# Mutational analysis of a minibinder against an MsnO8 family oxidoreductase

The target is an MsnO8 family LLM class oxidoreductase from Bacillales, possibly one domain of it: MANNHQVKLSILDFVHIFKDSKPTESLMNSTEMAQLADKLGYTRYWFTEHHNTTSQISTSPDLLSMHAAAHTKNIRVGSGGIMLPNHSPFKVVENFTLLEALHPGRIDLGIGRASGTDGWTAWALQRSREKLLPPMIFQNS

The starting design is a minibinder of 66 residues: VDDDDRRVADVRLKPNDDDEVVLPPIVASDDDVVLADVLDGDVTGRYELVPAFREGNRTTYLLEPV

In silico complex, binder last:
Amino acid sequence: MANNHQVKLSILDFVHIFKDSKPTESLMNSTEMAQLADKLGYTRYWFTEHHNTTSQISTSPDLLSMHAAAHTKNIRVGSGGIMLPNHSPFKVVENFTLLEALHPGRIDLGIGRASGTDGWTAWALQRSREKLLPPMIFQNS
Amino acid sequence: VDDDDRRVADVRLKPNDDDEVVLPPIVASDDDVVLADVLDGDVTGRYELVPAFREGNRTTYLLEPV
Repeated sequence: MANNHQVKLSILDFVHIFKDSKPTESLMNSTEMAQLADKLGYTRYWFTEHHNTTSQISTSPDLLSMHAAAHTKNIRVGSGGIMLPNHSPFKVVENFTLLEALHPGRIDLGIGRASGTDGWTAWALQRSREKLLPPMIFQNS
Repeated sequence: VDDDDRRVADVRLKPNDDDEVVLPPIVASDDDVVLADVLDGDVTGRYELVPAFREGNRTTYLLEPV
């Protein structure tokens, strides 16, 4: 329950996969976390986009947002953010238009740039190791 | 487990222009404390760490104001 702190809380979910966990468990856990955040009065639940990592499965924030929206009641859900260089911009708009149509007033489209891309993914897409961006994701271990 | 398994902390928050704090989930193992990003901010509040789920010896928490 929110109180009079005048500070709104929101979640940025990386859908982290620990070494000894299965991807399905991480997806189910993210769903439970979104439901808890909704119950606690959080404002937004956003999924990141990262590719080709062994520690994160947030590869398709549009799909994750659809699943989370269907399993929550009030919290806003969406991307935080879509890495536009990885997608057709037209297709991103189509997918989020469907999300909004099914869940009116609850969908956020966040858009990321190179600063949202981890170094490993940037290397694979740009084919230059000397220009890798530093990882942006906090690793707790 | 008992009601006393929940943790309470003073957390420094950095709200954006909309008075909103966007946080990653908080992950802590049974014997470790990892709170780096929730301790960087200007606004201090007292929060309970509400368990969301557990994976092995790690528990993921959300903040709830006390």

The site combines an exposed strand, target K8 to L12, with a largely hydrophobic helical face formed by target M33, L36, A37 and L40. Target V7, F18 and Y42 lie in nearby loops. The binder pairs its second strand with the target strand and covers the helix with its sixth and seventh.

All structures and binding effects described here are computational predictions, with no experimental measurement behind them. Each design is compared with its parent, the best design up to that point. Mutated positions belong to the binder, and target residues are identified as such.

## 1. P51M/L63I/E64V/P65S

In the parent, the L63 backbone hydrogen-bonds to target Y42 and E64 rests against target L40, while P51 and P65 graze target L36 and L9, respectively. The design is far inferior by the score and has no reliable pose. Replacing two prolines may loosen the segments that cover the helix.

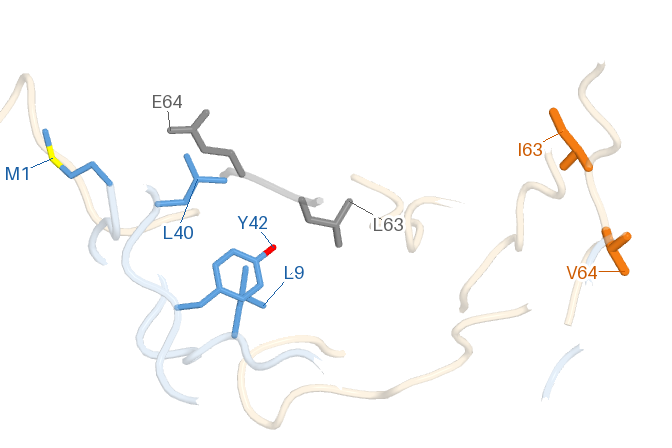
L63I/E64V on the parent's pose near target L9, L40 and Y42, with old side chains gray, new ones orange and target residues blue. Throughout, dashed lines are the polar contacts of just the one model drawn; the description keeps to bonds found in a majority of the models.

## 2. P15M/D19K/V22T/P65Y

P15 contacts target V7, D19 pairs its backbone with target K8, V22 lies against target L12 and W46, and P65 brushes target L9. By the score, the result is far inferior. No binding mode is clearly predicted. Threonine adds polarity to a hydrophobic contact, and lysine may repel target K8, but neither effect is isolated.

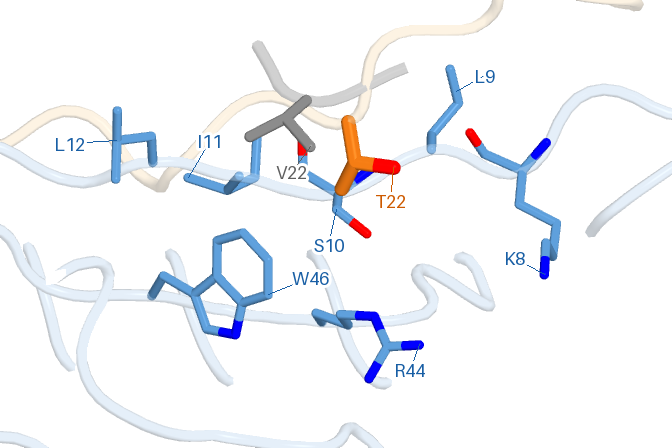
V22T on the parent's pose near target S10, L12 and W46.

## 3. V22T/L23K/P65Q

V22 touches target L12 and W46, L23 forms backbone hydrogen bonds with target S10 and L12, and P65 skims target L9. This combination is far inferior to the parent, and its placement is uncertain. Lysine can make the same backbone bonds as leucine, so the cost may lie in making three nonpolar side chains polar.

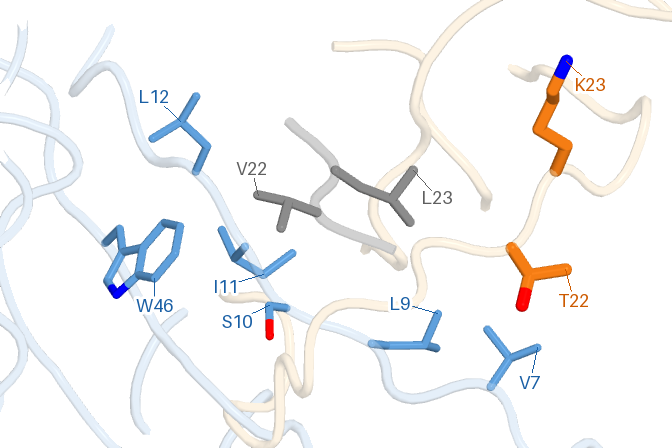
V22T/L23K on the parent's pose near target S10, L12 and W46.

## 4. E20Q/L23P/P24K/P65I

E20 hydrogen-bonds to target S10 and forms a salt bridge with target R44. L23 pairs with the target strand, P24 lightly touches target L12 and F14, and P65 grazes target L9. The score marks the design as far inferior, and no convincing complex emerges. Proline lacks the amide hydrogen used in strand pairing, and glutamine cannot form a salt bridge, so both may contribute.

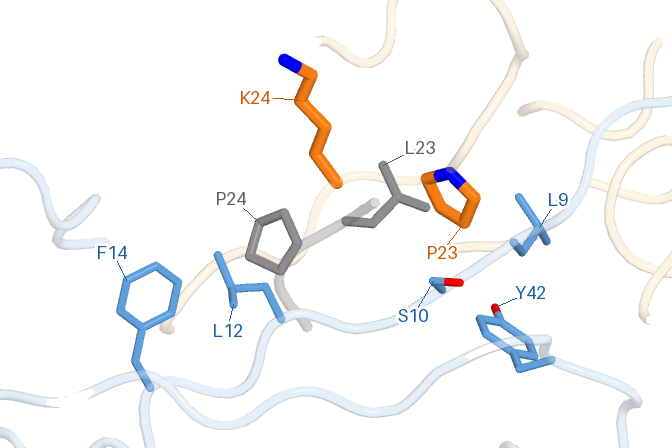
L23P/P24K on the parent's pose near target S10, L12 and F14.

## 5. D18Q/P25Y/V27L

The D18 backbone bonds to target K8, P25 nestles against target I11 and M33, and V27 meets target F18. The design is inferior by the score. The binder shifts: Y25 now contacts target H16, Q18 only brushes target K8, and L27 has no persistent partner. Tyrosine may be too large for the space that proline fills.

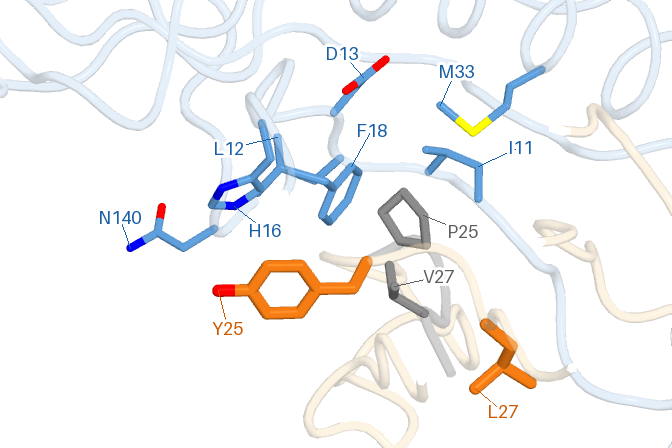
P25Y/V27L near target I11, H16, F18 and M33.

## 6. P15E/V27L/A52P/E64L

These four positions contact target V7, F18, M33 and L40, respectively. The mutant proves far inferior, with no dependable pose. Proline at 52 could distort the strand over target M33, although the accompanying mutations may also matter.

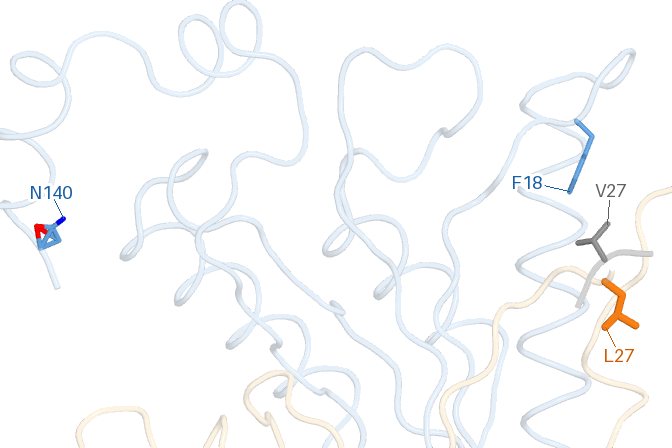
V27L near target F18 and N140.

## 7. L13E/E20Y/P51I/R58Y

E20 links target S10 and R44, and R58 leans on target F18. L13 and P51 make glancing contact with target V7 and L36. A far inferior score follows, and the binder cannot be placed with confidence. Exchanging the carboxylate at 20 for a bulky neutral ring is one plausible cause.

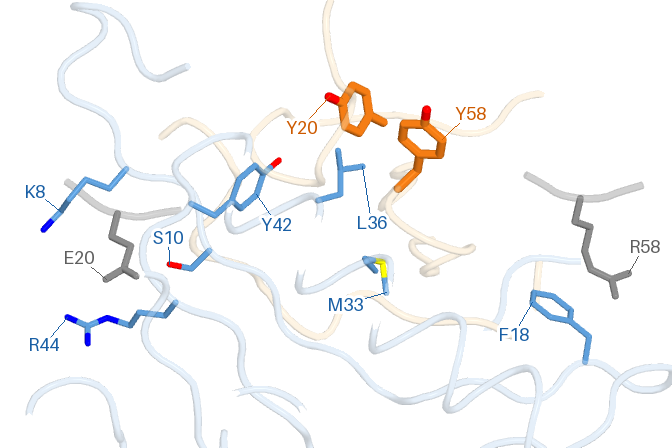
E20Y/R58Y on the parent's pose near target S10, F18 and R44.

## 8. E20Y/P25R/V27W/P65Y

Besides the salt bridge from E20 to target R44, the parent has P25 against target I11 and M33, V27 against target F18, and P65 just reaching target L9. The design is far inferior by the score and lacks a well-defined pose. All four replacements are larger and may crowd the interface.

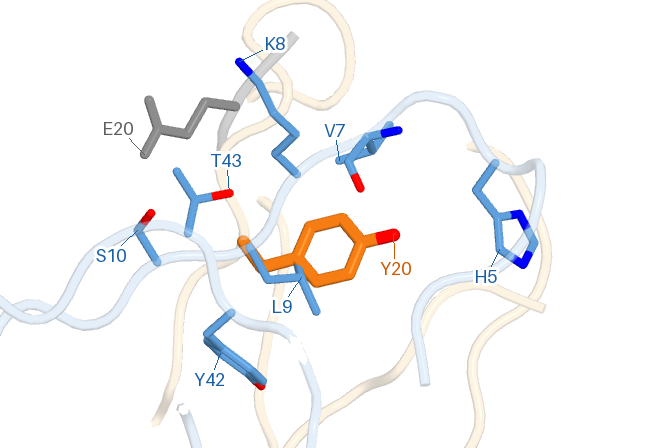
E20Y on the parent's pose near target K8, S10 and T43.

## 9. K14R/D19G/V27E/V66A

D19 shares a backbone hydrogen bond with target K8, and V27 touches target F18. K14 and V66 have no regular target contact. By the score this design is superior, and it becomes the parent.

G19 keeps the backbone bond, E27 still meets target F18, A66 grazes target Q6, and R14 remains free. In a shifted pose, binder E64 leaves target L40, while binder L63 gains target L9 and binder P65 gains target L40 and Y42. This added hydrophobic packing may explain the improvement, though no single mutation can be credited.

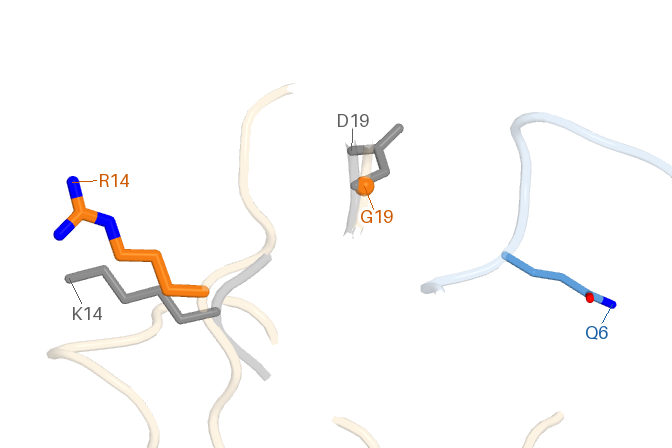
D19G/K14R, shown with target Q6.

## 10. P15G/L23W/F53Y/E55R

P15 touches target V7, L23 bonds to target S10 and L12, and F53 covers target F18, N29 and M33. E55 contacts target F18 and hydrogen-bonds to target N29. The outcome is far inferior by the score.

The pose moves, and G15 loses target V7. W23 retains only the bond to target S10, Y53 leaves target F18, and R55 keeps only that ring. Binder V22 and L63 also lose target W46 and L9, respectively. Tryptophan's bulk may pry the paired strands apart.

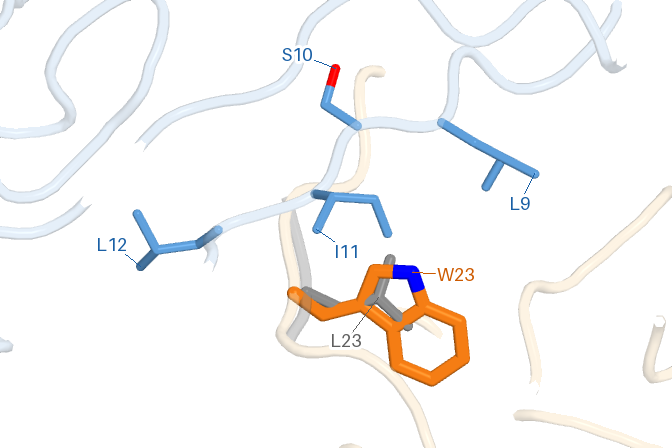
L23W beside target L9, S10, I11 and L12.

## 11. N16R/E20T/L23Q/L63V

N16 has no stable partner, E20 and L23 engage the target strand, and L63 touches target L9 and bonds to target Y42. The design comes out far inferior, without a credible pose. Threonine cannot replace the salt bridge to target R44, and the shorter valine may not reach target L9.

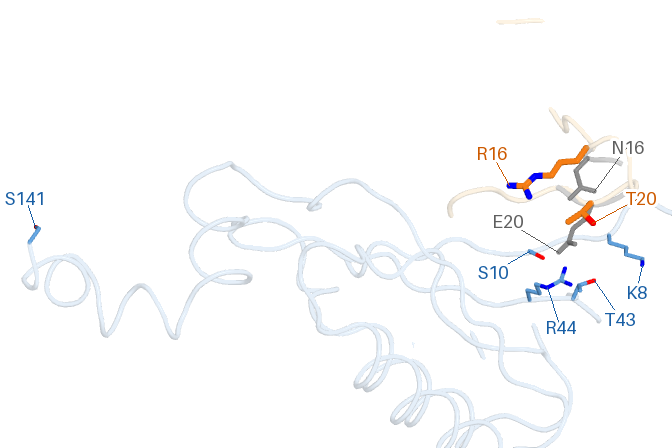
E20T/N16R near target K8, S10 and R44.

## 12. D18V/F53I/A66Q

F53 lies across target F18, N29 and M33, whereas D18 and A66 only skim target K8 and Q6. The design is comparable by the score, and the parent is retained.

I53 keeps target N29 and M33 and trades target F18 for E32. V18 still skims target K8, and Q66 loses contact. Binder R58 now reaches target F18, and binder E20 lies against target R44. An aromatic ring therefore seems dispensable at 53 when another sizeable hydrophobic group replaces it.

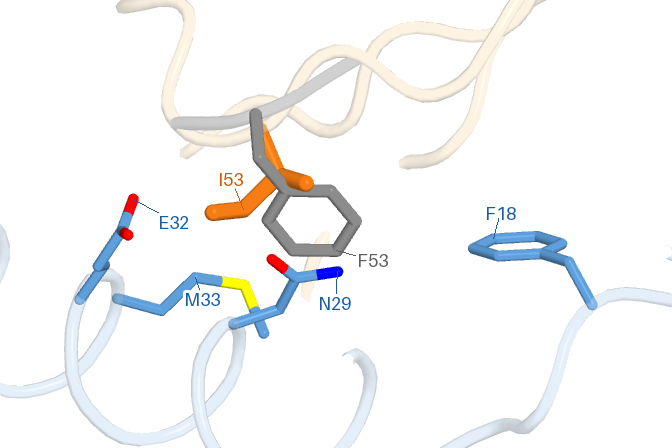
F53I near target F18, N29, E32 and M33.

## 13. L13F/E20Q/E27F

L13 grazes target V7, E27 touches target F18, and E20 pairs its charge with target R44. The score shows this design to be far inferior.

F13 packs against target V7 and L9, and both F27 and binder R58 contact target F18. Q20 hydrogen-bonds to target S10 and R44, but the salt bridge is gone. Extra packing and neutral hydrogen bonds may not compensate for the missing charge, although the two phenylalanines could carry their own cost.

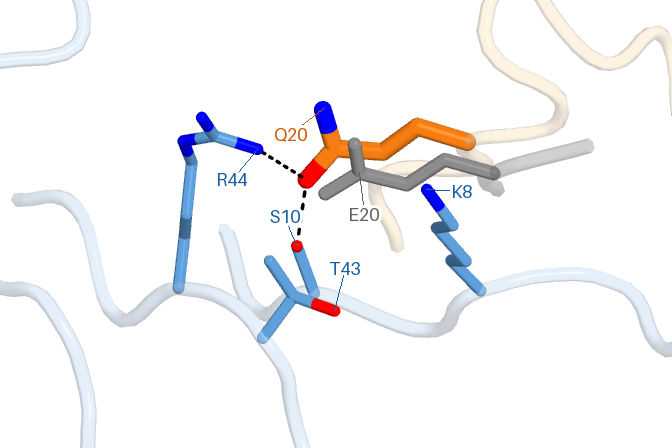
E20Q near target K8, S10 and R44.

## 14. G45R/E55S/E64R

G45 and E64 have no lasting target contact. E55 touches target F18 and bonds to target N29, but sits near the like charge of target E25. This design is superior by the score and replaces the parent.

S55 keeps target F18 and gives up both the hydrogen bond and the unfavorable charge pairing. R64 brushes target L40, and R45 has no steady partner. Elsewhere, binder V38 and D40 reach target V7, and binder Y47 meets target L9. Reduced repulsion and wider packing may both help. Neutralizing or reversing the charge at 55 is evidently no guarantee, since design 10 also removed this glutamate.

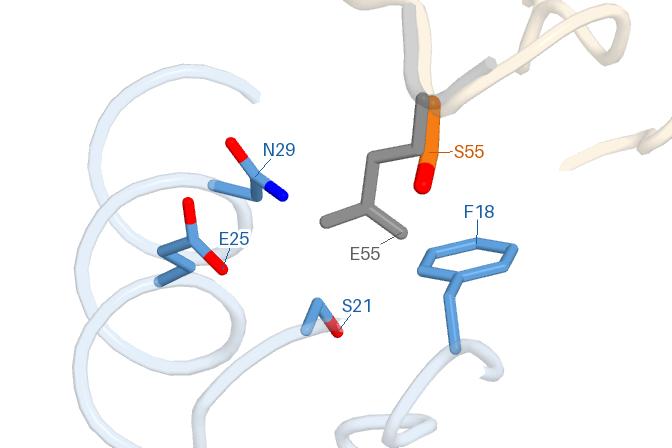
E55S near target F18, S21, E25 and N29.

## 15. P15F/D18N/L23N/F53S

P15 contacts target V7, D18 skims target K8, L23 pairs with the target strand, and F53 covers target F18, N29 and M33. Against the new parent the design is far inferior, and its pose is unresolved. Unlike isoleucine, serine at 53 offers little hydrophobic surface to target M33, which may account for part of the loss.

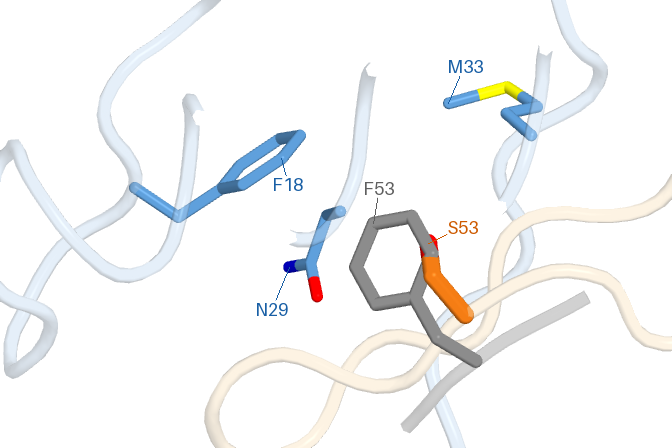
F53S near target F18, N29 and M33.

## 16. V22N/R64G/P65F/A66L

V22 rests on target S10, and P65 fits against target L9, L40 and Y42. R64 and A66 lightly touch target L40 and Q6. By the score, the mutant is far inferior.

N22 gains a hydrogen bond and packing with target W46, and G64 still grazes target L40. However, F65 keeps only target L9, L66 loses contact, and binder V38 and Y47 leave target V7 and L9. A more flexible, poorly fitting tail probably outweighs the new bond.

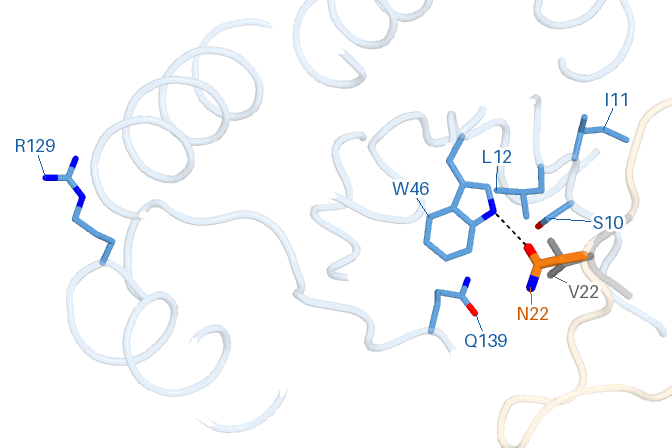
V22N near target S10, L12 and W46.

## 17. P24S/D40V/T60V/P65A

D40 contacts target V7, and P65 contacts target L9, L40 and Y42. P24 brushes target L12 and F14, and T60 brushes target F18 and M33. The design is far inferior by the score.

S24 changes little, V60 settles on target F18, and binder R45 and R64 pack against target V7 and L40. Yet V40 and A65 lose their partners, binder P15 and V38 leave target V7, and binder V22 leaves target S10. Together with design 16, this suggests that proline's compact, rigid ring suits position 65.

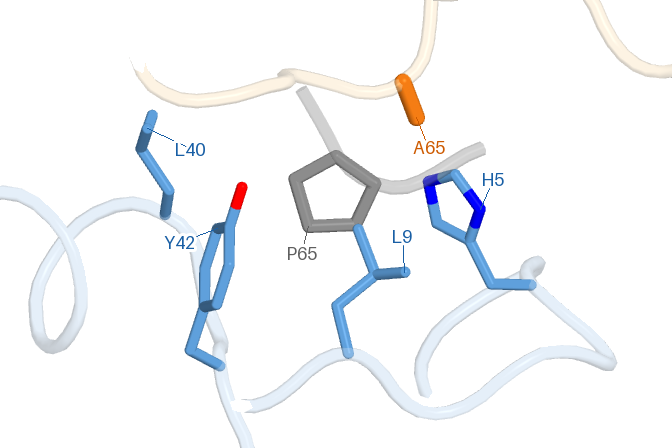
P65A near target L9, L40 and Y42.

## 18. E20K/Y47I/A52L

E20 lies against target K8 and S10 and bridges to target R44. Y47 contacts target L9, and A52 contacts target M33. The score is far inferior, and no trustworthy pose remains. Lysine probably turns attraction into repulsion beside target K8 and R44, while leucine may crowd target M33.

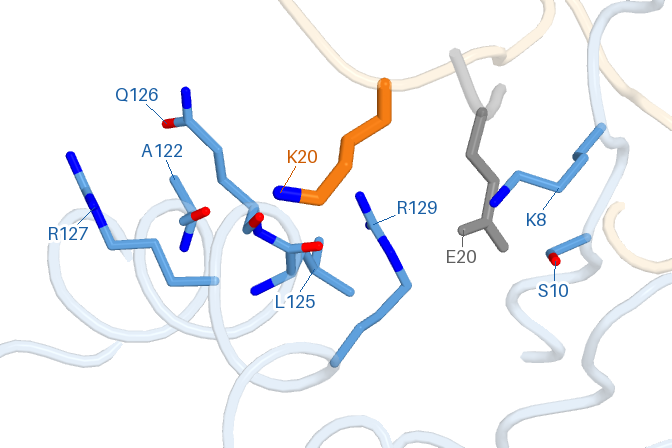
E20K on the parent's pose near target K8 and S10.

## 19. V21P/A52E/L63Y

V21 touches target V7 and forms backbone bonds with target K8 and S10. A52 meets target M33, and L63 engages target L9 and Y42. This design is far inferior to the parent, with no clear binding mode. Proline likely interrupts the strand pairing, and glutamate would bring a charge against hydrophobic target M33.

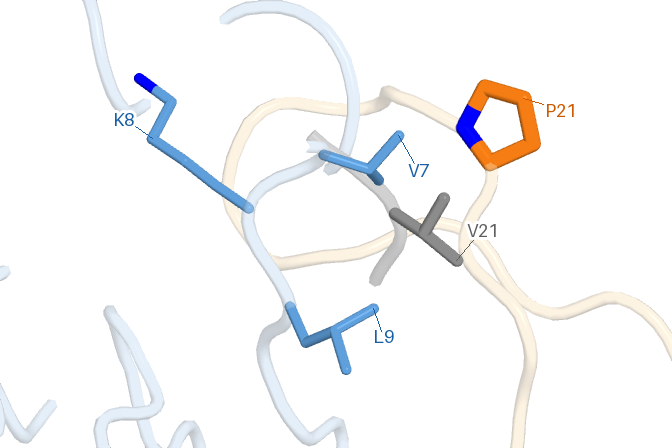
V21P on the parent's pose near target V7, K8 and L9.

## The best design and what the target favors

Design 14 is the best overall, carrying K14R/D19G/V27E/G45R/E55S/E64R/V66A. It is far superior to the start by the score, and its interface is predicted with confidence.

Its sequence is: VDDDDRRVADVRLRPNDDGEVVLPPIEASDDDVVLADVLDGDVTRRYELVPAFRSGNRTTYLLRPA

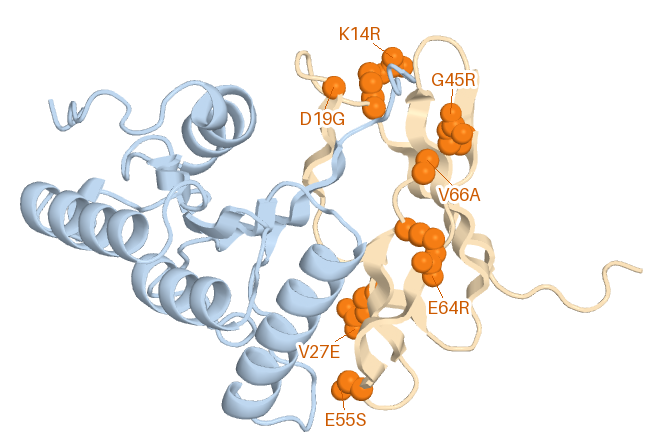
The final complex, with the target pale blue, the binder pale orange and side chains that differ from the start as orange spheres.

Because mutations always came in groups, individual preferences remain inferences. The predictions favor an unbroken strand at binder positions 19 to 23, paired with target K8, S10 and L12. Glycine is accommodated at 19, while V21, V22 and L23 appear best left as aliphatic residues. Position 20 favors glutamate, which complements target S10 and R44; every design that replaced it is far inferior.

Over the target helix, the predictions favor compact P25 and A52 beside target M33, a sizeable hydrophobic residue at 53, and binder V50 and L62 against target L36 and L40. The latter two were never varied. Binder Y47, L63 and P65 cover target L9, with the proline also meeting target L40 and Y42, and binder P15, V38 and D40 surround target V7. A small neutral residue appears to suit position 55, near target E25.

The changes to avoid, on these predictions, are new prolines in the contacting strands, bulky or charged groups at 23, 25 and 52, loss of the negative charge at 20, and replacement of proline at 65.